# A minibinder along the strands of a DUF1036 protein

The starting design is a 91-residue minibinder that lays its third strand alongside a strand of its target, a DUF1036 domain-containing protein from Anaerobiospirillum.

Target sequence: MSKKSITAALALGVASLSFNAQALVLDCKNVAQVPIAVAVSYLDYDGKTWLVEGWYNFEPGEHAKIDLDSTNNIFYIYGEFQEGSEVSGGNGSLNLPIYYRTFKYVQGQNALQADKNVNFVRGVASNGVAEIAFGPLQSEAPQPPQGQPAPQAPRQ

Starting binder: MSEPERIHAEIREVIRRNGLPPKAYRRRDRYYLAFPLGLTEAEREAALERFVEETDLPVERVEDLGPIARRAEPDDEGLSGVYYVYRLVLG

Backbone model:
């Protein structure tokens, strides 16, 4: 393997490195006990067109990458677990139509009547890579046990 | 038929006529072999070696991409879910 010689030559000759046909990777893990279907929105290589597409299916425990043809670190992601709970919302979220079939469309153009309008979560990759977990671990970083007040008991 | 479509069809034909386990997919002018996750590394590598031996395509190298989630598309032969994927880089 002679990657070093190729890389060295390109590093000297290419001041504006980087235009890579495969640049945005969402490194995803389903840490829940149920399957999830995932839709994404990303800026196409033209730097102008936001694409929206579904569905990427992850079984419980699966860890896999979604490769997107984008050089932009900003993306939007929505997940729907088989039991109906959602990965959605948050600051900077984007409301977009989805369809209960495979789909890919240009944001803002002639969307057919949506099956549902949902709030995609805004994500920001670092150097073209984002690490994402779906399920309880995604929303709760490990925390030290808190000798906290007892959880509020259900009321009558 | 565009050249990427012709190359893709040839990849599919090599797979079909040799009974190889992966399914092929394409993105623009990039070509991929997607293996079921149940196969071992040795089984995948044997299939790749056989593919390279049987194709007339100018395979320069094969890149191991690991587990990739695939979106369902009509022309991907129902490839939905997670597969172990390699990219075929042509000369």

All structures and changes in binding described here come from computation, not experiment.

Binder Leu65, Pro67 and Ala69 make backbone hydrogen bonds to target Lys65. To one side, binder Arg27, Arg28 and Arg30 form salt bridges with target Asp69. To the other, binder Arg71 lies across target Glu53 to Tyr56. Each mutant is made from and compared with the incumbent, the best design so far, and mutations are always in the binder.

## The paired strands and their flanks

Val82 to Phe greatly reduces predicted binding. Valine rests against target Glu62 and Ala64, whereas the mutant cannot be placed reliably on the target. The aromatic ring may be too large for this space.

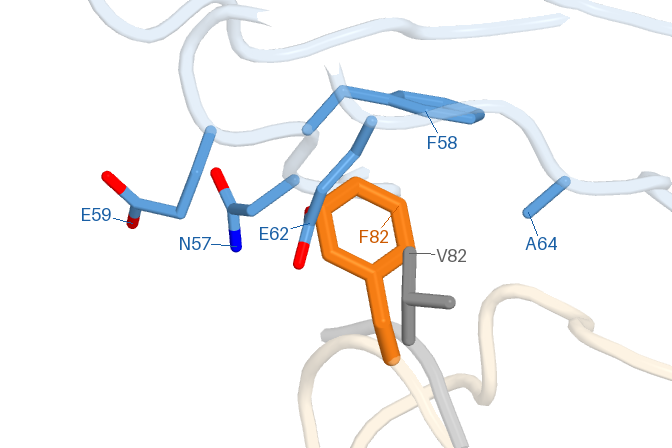
Val82 to Phe on the earlier pose, with the old side chain gray, the new one orange, and target residues including Phe58, Glu62 and Ala64 blue. Each close-up shows one of several predicted models, with close polar atoms joined by dashes; the discussion ignores those that don't recur across predictions.

Arg28 to Lys, Tyr32 to Phe and Ala69 to Asp together rank far worse, with no dependable pose. Arg28 normally pairs with target Asp44 and Asp69, while Tyr32 has no stable contact. Putting a charge where Ala69 meets target Tyr56 and Phe58 is plausibly costly, though that mutation is not isolated.

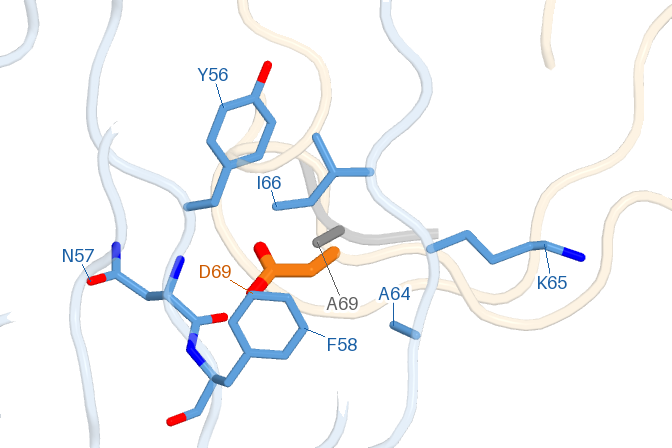
Ala69 to Asp on the earlier pose, near target Tyr56, Phe58 and Lys65.

Leu37 to Ala with Leu65 to Ile gives a large predicted loss. Position 37 gives up a faint contact with target Glu62, and position 65 keeps its backbone bond. Elsewhere, binder Arg28 loses both salt bridges, suggesting an indirect cost.

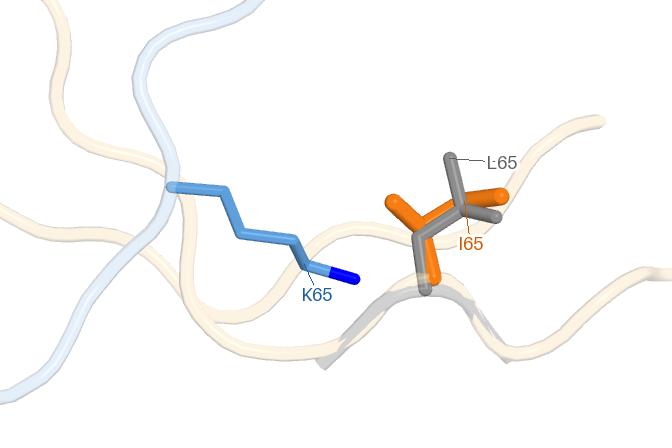
Leu65 to Ile beside target Lys65, with the old binder overlaid on the new pose.

With Arg27 to Lys and Leu65 to Ala, predicted binding is improved, and this mutant becomes the incumbent. Lysine keeps arginine's hydrogen bond to the backbone of target Asp67 and its salt bridge with target Asp69. Alanine keeps the backbone bond to target Lys65, so the contacts leave the gain unexplained.

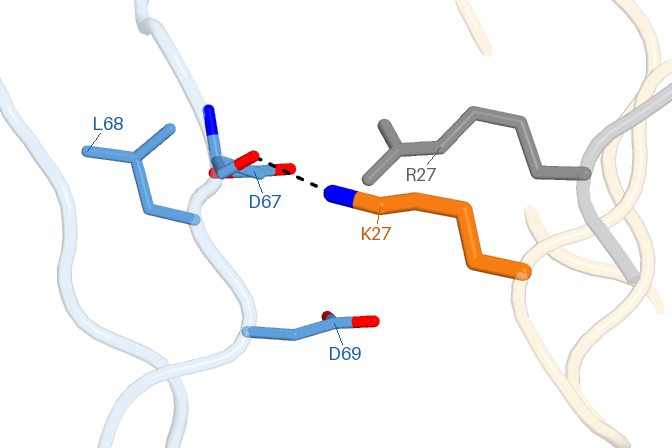
Arg27 to Lys beside target Asp67, Leu68 and Asp69.

Leu39 to Met, Pro67 to Lys and Glu77 to Asp bring a predicted gain, and all three are carried forward. Positions 39 and 77 make no lasting target contact. The pose shifts, but Lys67, like proline, touches target Ala64 and bonds to the backbone of target Lys65. Lysine generally suits a strand better, though its share of the gain is unknown.

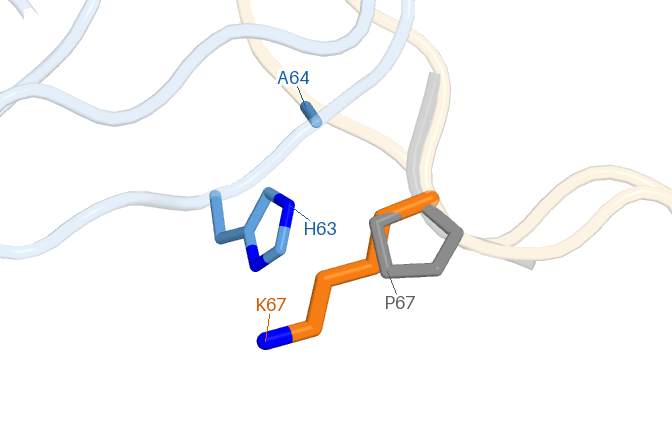
Pro67 to Lys beside target His63 and Ala64.

## The loop over target Gly54 and the adjoining strands

Lys67 to Arg, Arg70 to Ala and Arg71 to Asp are computed to be strongly unfavorable together, and no reliable pose emerges. In the incumbent, Arg70 only grazes target Trp55 and Tyr56, but Arg71 packs broadly, pairs with target Glu53 and bonds to the backbone of target Phe103. A short, negative aspartate seems a poor substitute.

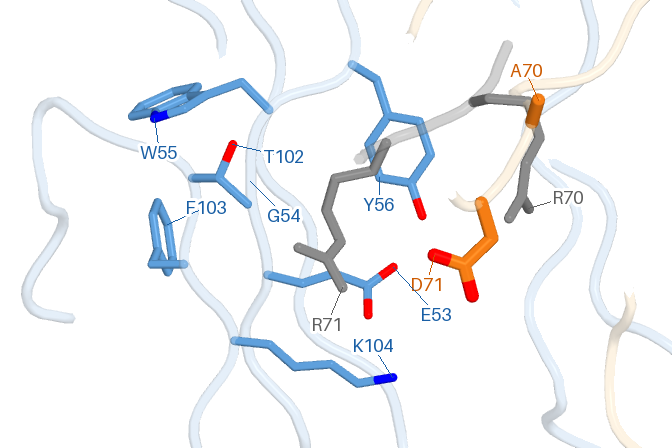
Arg71 to Asp and Arg70 to Ala on the earlier pose, near target Glu53, Trp55 and Tyr56.

Arg30 to Ile with Arg71 to Asp ranks far worse and also leaves the placement uncertain. Isoleucine cannot replace the salt bridge from Arg30 to target Asp69, so either mutation could contribute.

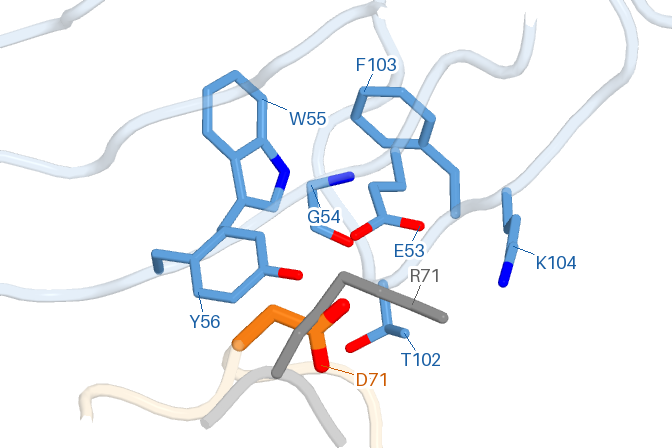
Arg71 to Asp on the earlier pose, near target Glu53 and Phe103.

Combining Lys67 to Pro, Ile68 to Val and Val82 to Asn sharply reduces predicted binding. Val68 only brushes target Lys65, where isoleucine sat closely, and Asn82 trades nonpolar packing for hydrogen bonds to target Asn57 and Glu62. The binder shifts and finds some new contacts, but its Arg28 and Arg30 lose their salt bridges, which may outweigh them.

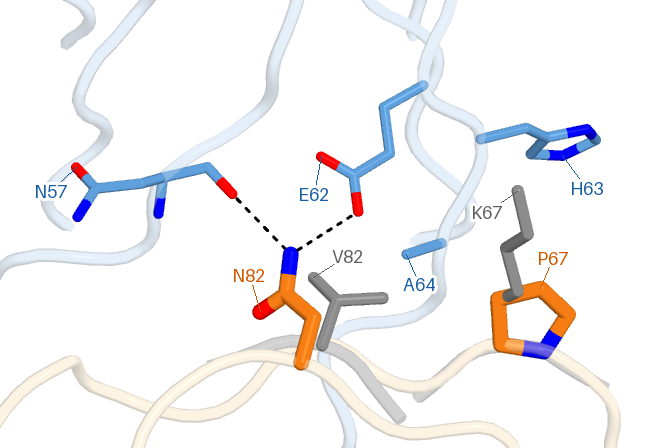
Lys67 to Pro and Val82 to Asn on the new pose, near target Asn57, Glu62 and Ala64.

A mutant with Arg28 to Ser, Lys67 to Gln and Arg71 to His is predicted to bind much more weakly. Gln67 preserves the strand contacts, but serine drops those with target Asp44, Tyr45 and Asp69. Histidine still bonds to target Phe103 yet lacks the salt bridge with target Glu53. Lost charge pairing on both flanks is a likely cause.

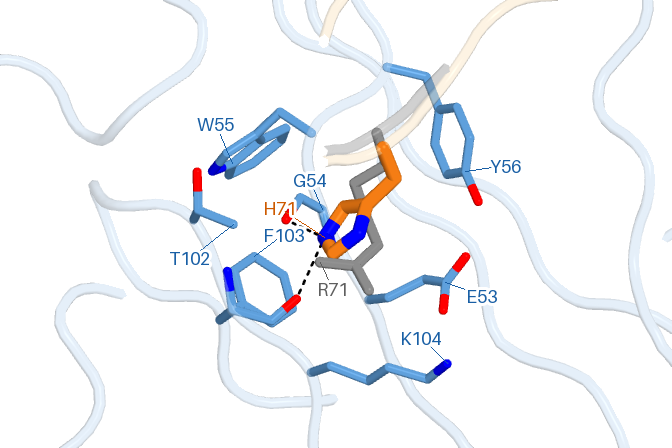
Arg71 to His among target Glu53, Gly54, Tyr56 and Phe103.

## The acidic patch at target Asp69 and sites beyond it

Glu49 to Ile leaves predicted binding essentially unchanged, and the incumbent stays. The pose shifts, but neither side chain at this helix position steadily engages the target.

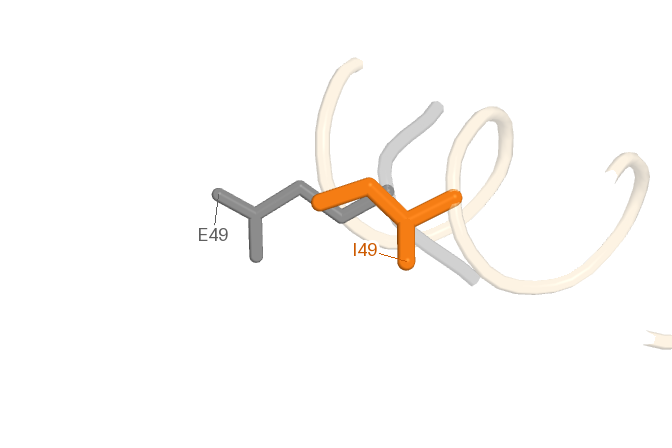
Glu49 to Ile, with no target residue near enough to draw.

Lys27 to Asn produces a large predicted loss. The bond to the backbone of target Asp67 disappears, and a hydrogen bond replaces the salt bridge with target Asp69. Reach, positive charge or both appear to matter.

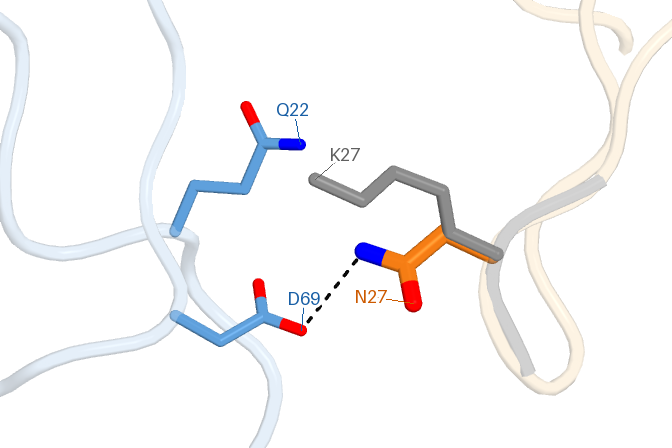
Lys27 to Asn on the new pose, near target Gln22 and Asp69.

Lys27 to Arg ranks worse. Arginine keeps both polar contacts and adds packing against target Asp67, but the pose shifts and binder Ile68 loses its hold on target Lys65. This single reversal suggests that the slimmer lysine fits better at equal charge.

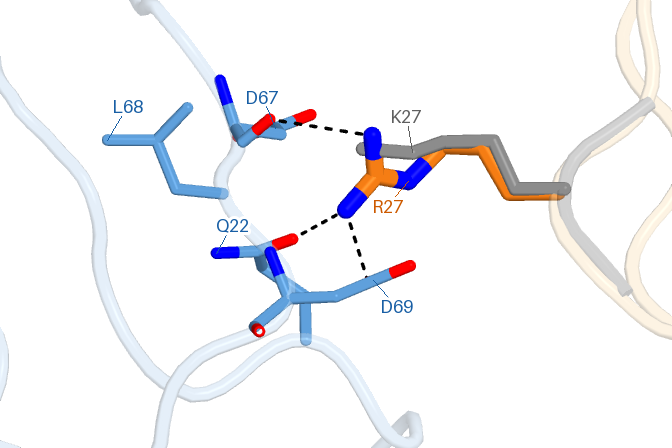
Lys27 to Arg on the new pose, near target Asp67, Leu68 and Asp69.

For Ile68 to Leu with Arg71 to Glu, predicted binding is greatly reduced, and no trustworthy pose is found. Leucine may disturb the packing against target Lys65, while glutamate would bring a like charge toward target Glu53, arginine's former partner.

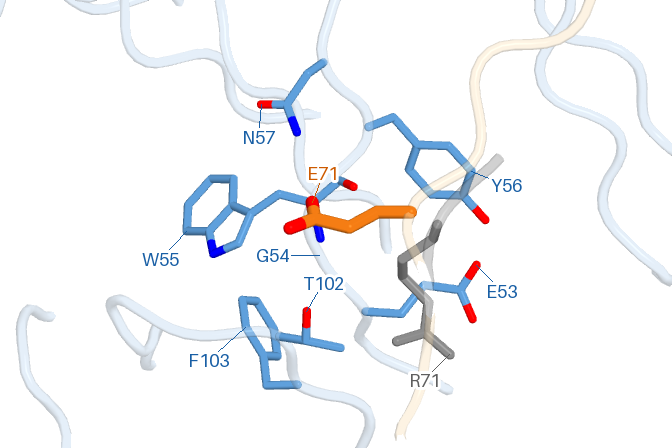
Arg71 to Glu on the earlier pose, near target Glu53, Trp55 and Tyr56.

The Lys23 to Tyr mutant is predicted to bind more tightly and becomes the incumbent. Neither residue holds a target contact, so the effect is probably indirect. As the pose shifts, binder Ala69 gains packing with target Tyr56, and binder Val82 with target Phe58, although binder Lys27 loses its salt bridge.

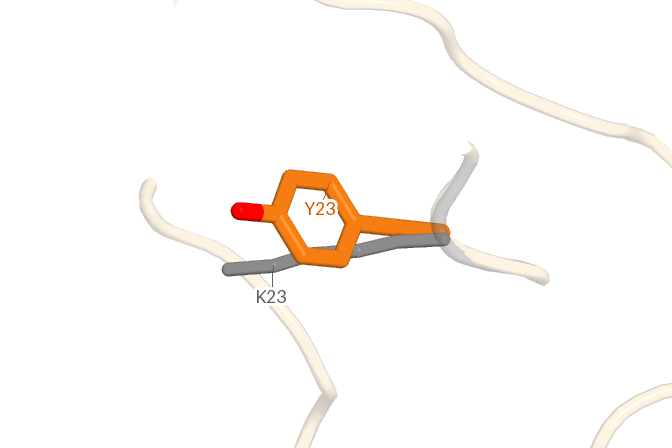
Lys23 to Tyr on the new pose, with no target residue close enough to show.

## Side chains across the binding face

Glu49 to Met, Lys67 to Asp and Val82 to Ser are together computed to be unfavorable. Methionine reaches target Ile6, and position 67 keeps its strand contacts. Serine bonds to target Glu62 but gives up valine's packing with target Phe58 and Ala64, and binder Ala69 leaves target Tyr56. The lost nonpolar contact may explain the result.

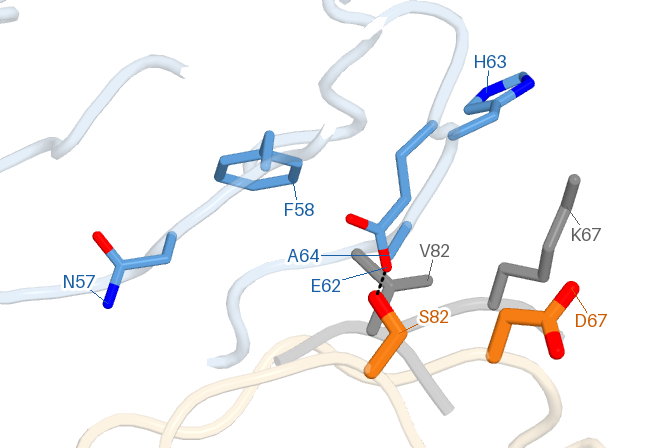
Val82 to Ser and Lys67 to Asp near target Phe58, Glu62 and Ala64.

Binder Glu53 to Leu, Ile68 to Tyr and Arg71 to Lys yield a predicted loss. Leucine drops a glancing contact with target Ser2, and tyrosine adds one with target Asp67. Lysine pairs with target Glu53 but no longer covers target Trp55 or Lys104, and binder Ala65 loses its backbone bond. The new contacts apparently do not compensate.

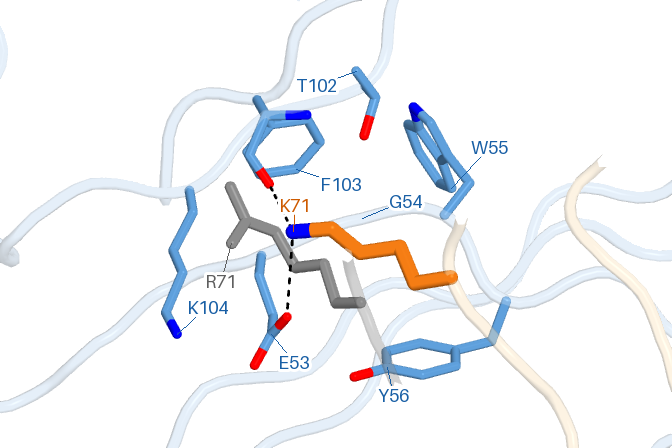
Arg71 to Lys among target Glu53, Trp55, Phe103 and Lys104.

Lys27 to Asp ranks far worse. The bond to the backbone of target Asp67 is lost, and the new carboxylate sits close to target Asp69. Repulsion probably unsettles the whole patch, since binder Arg28 also parts from target Asp44 and Tyr45, and binder Arg30 from target Asp69.

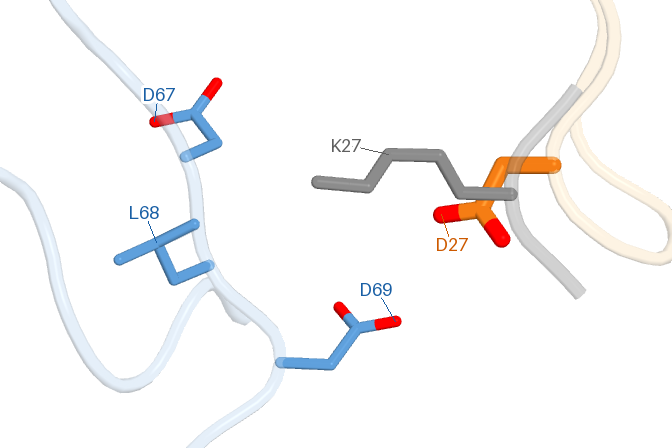
Lys27 to Asp beside target Asp67, Leu68 and Asp69.

Glu49 to Asp with Arg70 to Asp greatly reduces predicted binding. Position 49 still has no stable target contact, position 70 only skims the target before and after, and binder Ser80 gains hydrogen bonds in the shifted pose. These contacts do not account for the loss.

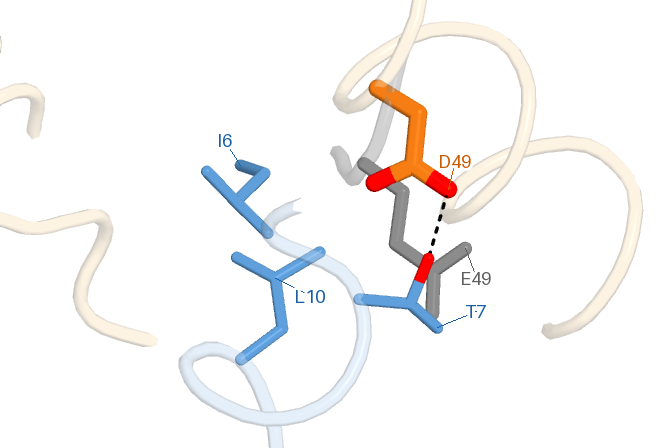
Glu49 to Asp near target Ile6, Thr7 and Leu10.

## The interface as a whole

The best design overall is the Lys23 to Tyr mutant, which also carries Arg27 to Lys, Leu39 to Met, Leu65 to Ala, Pro67 to Lys and Glu77 to Asp. It is predicted to bind far more tightly than the starting design, with a confidently modelled interface.

Final binder: MSEPERIHAEIREVIRRNGLPPYAYRKRDRYYLAFPLGMTEAEREAALERFVEETDLPVERVEDAGKIARRAEPDDDGLSGVYYVYRLVLG

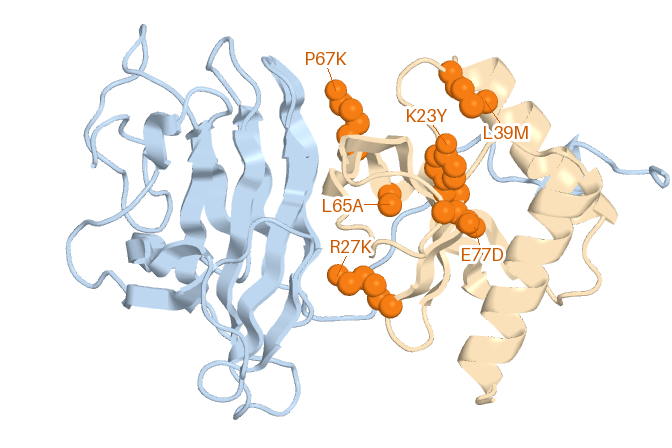
The final complex, with the target pale blue, the binder pale orange and side chains that differ from the start as orange spheres.

The predictions favor a binder strand whose backbone bonds to target Lys65 through Ala65, Lys67 and Ala69, with Ile68 packed alongside. Compact nonpolar side chains at binder positions 69 and 82 appear to suit the surface around target Phe58. Phenylalanine at 82 is strongly disfavored, while polar replacements at these two sites lose in combination with other mutations. Away from direct contact, tyrosine is preferred to lysine at binder position 23.

On the flanks, the predictions favor long, positive side chains. Binder position 27 does best with lysine reaching the backbone of target Asp67, worse with arginine, and far worse with asparagine or aspartate. Binder Arg28 and Arg30 meet the acidic patch, and Arg71 spans target Glu53 to Tyr56, although the evidence for these three comes from combined mutations. Avoid shortening these side chains, and especially avoid acids at binder positions 27 and 69 to 71, where every mutant carrying one shows a large predicted loss.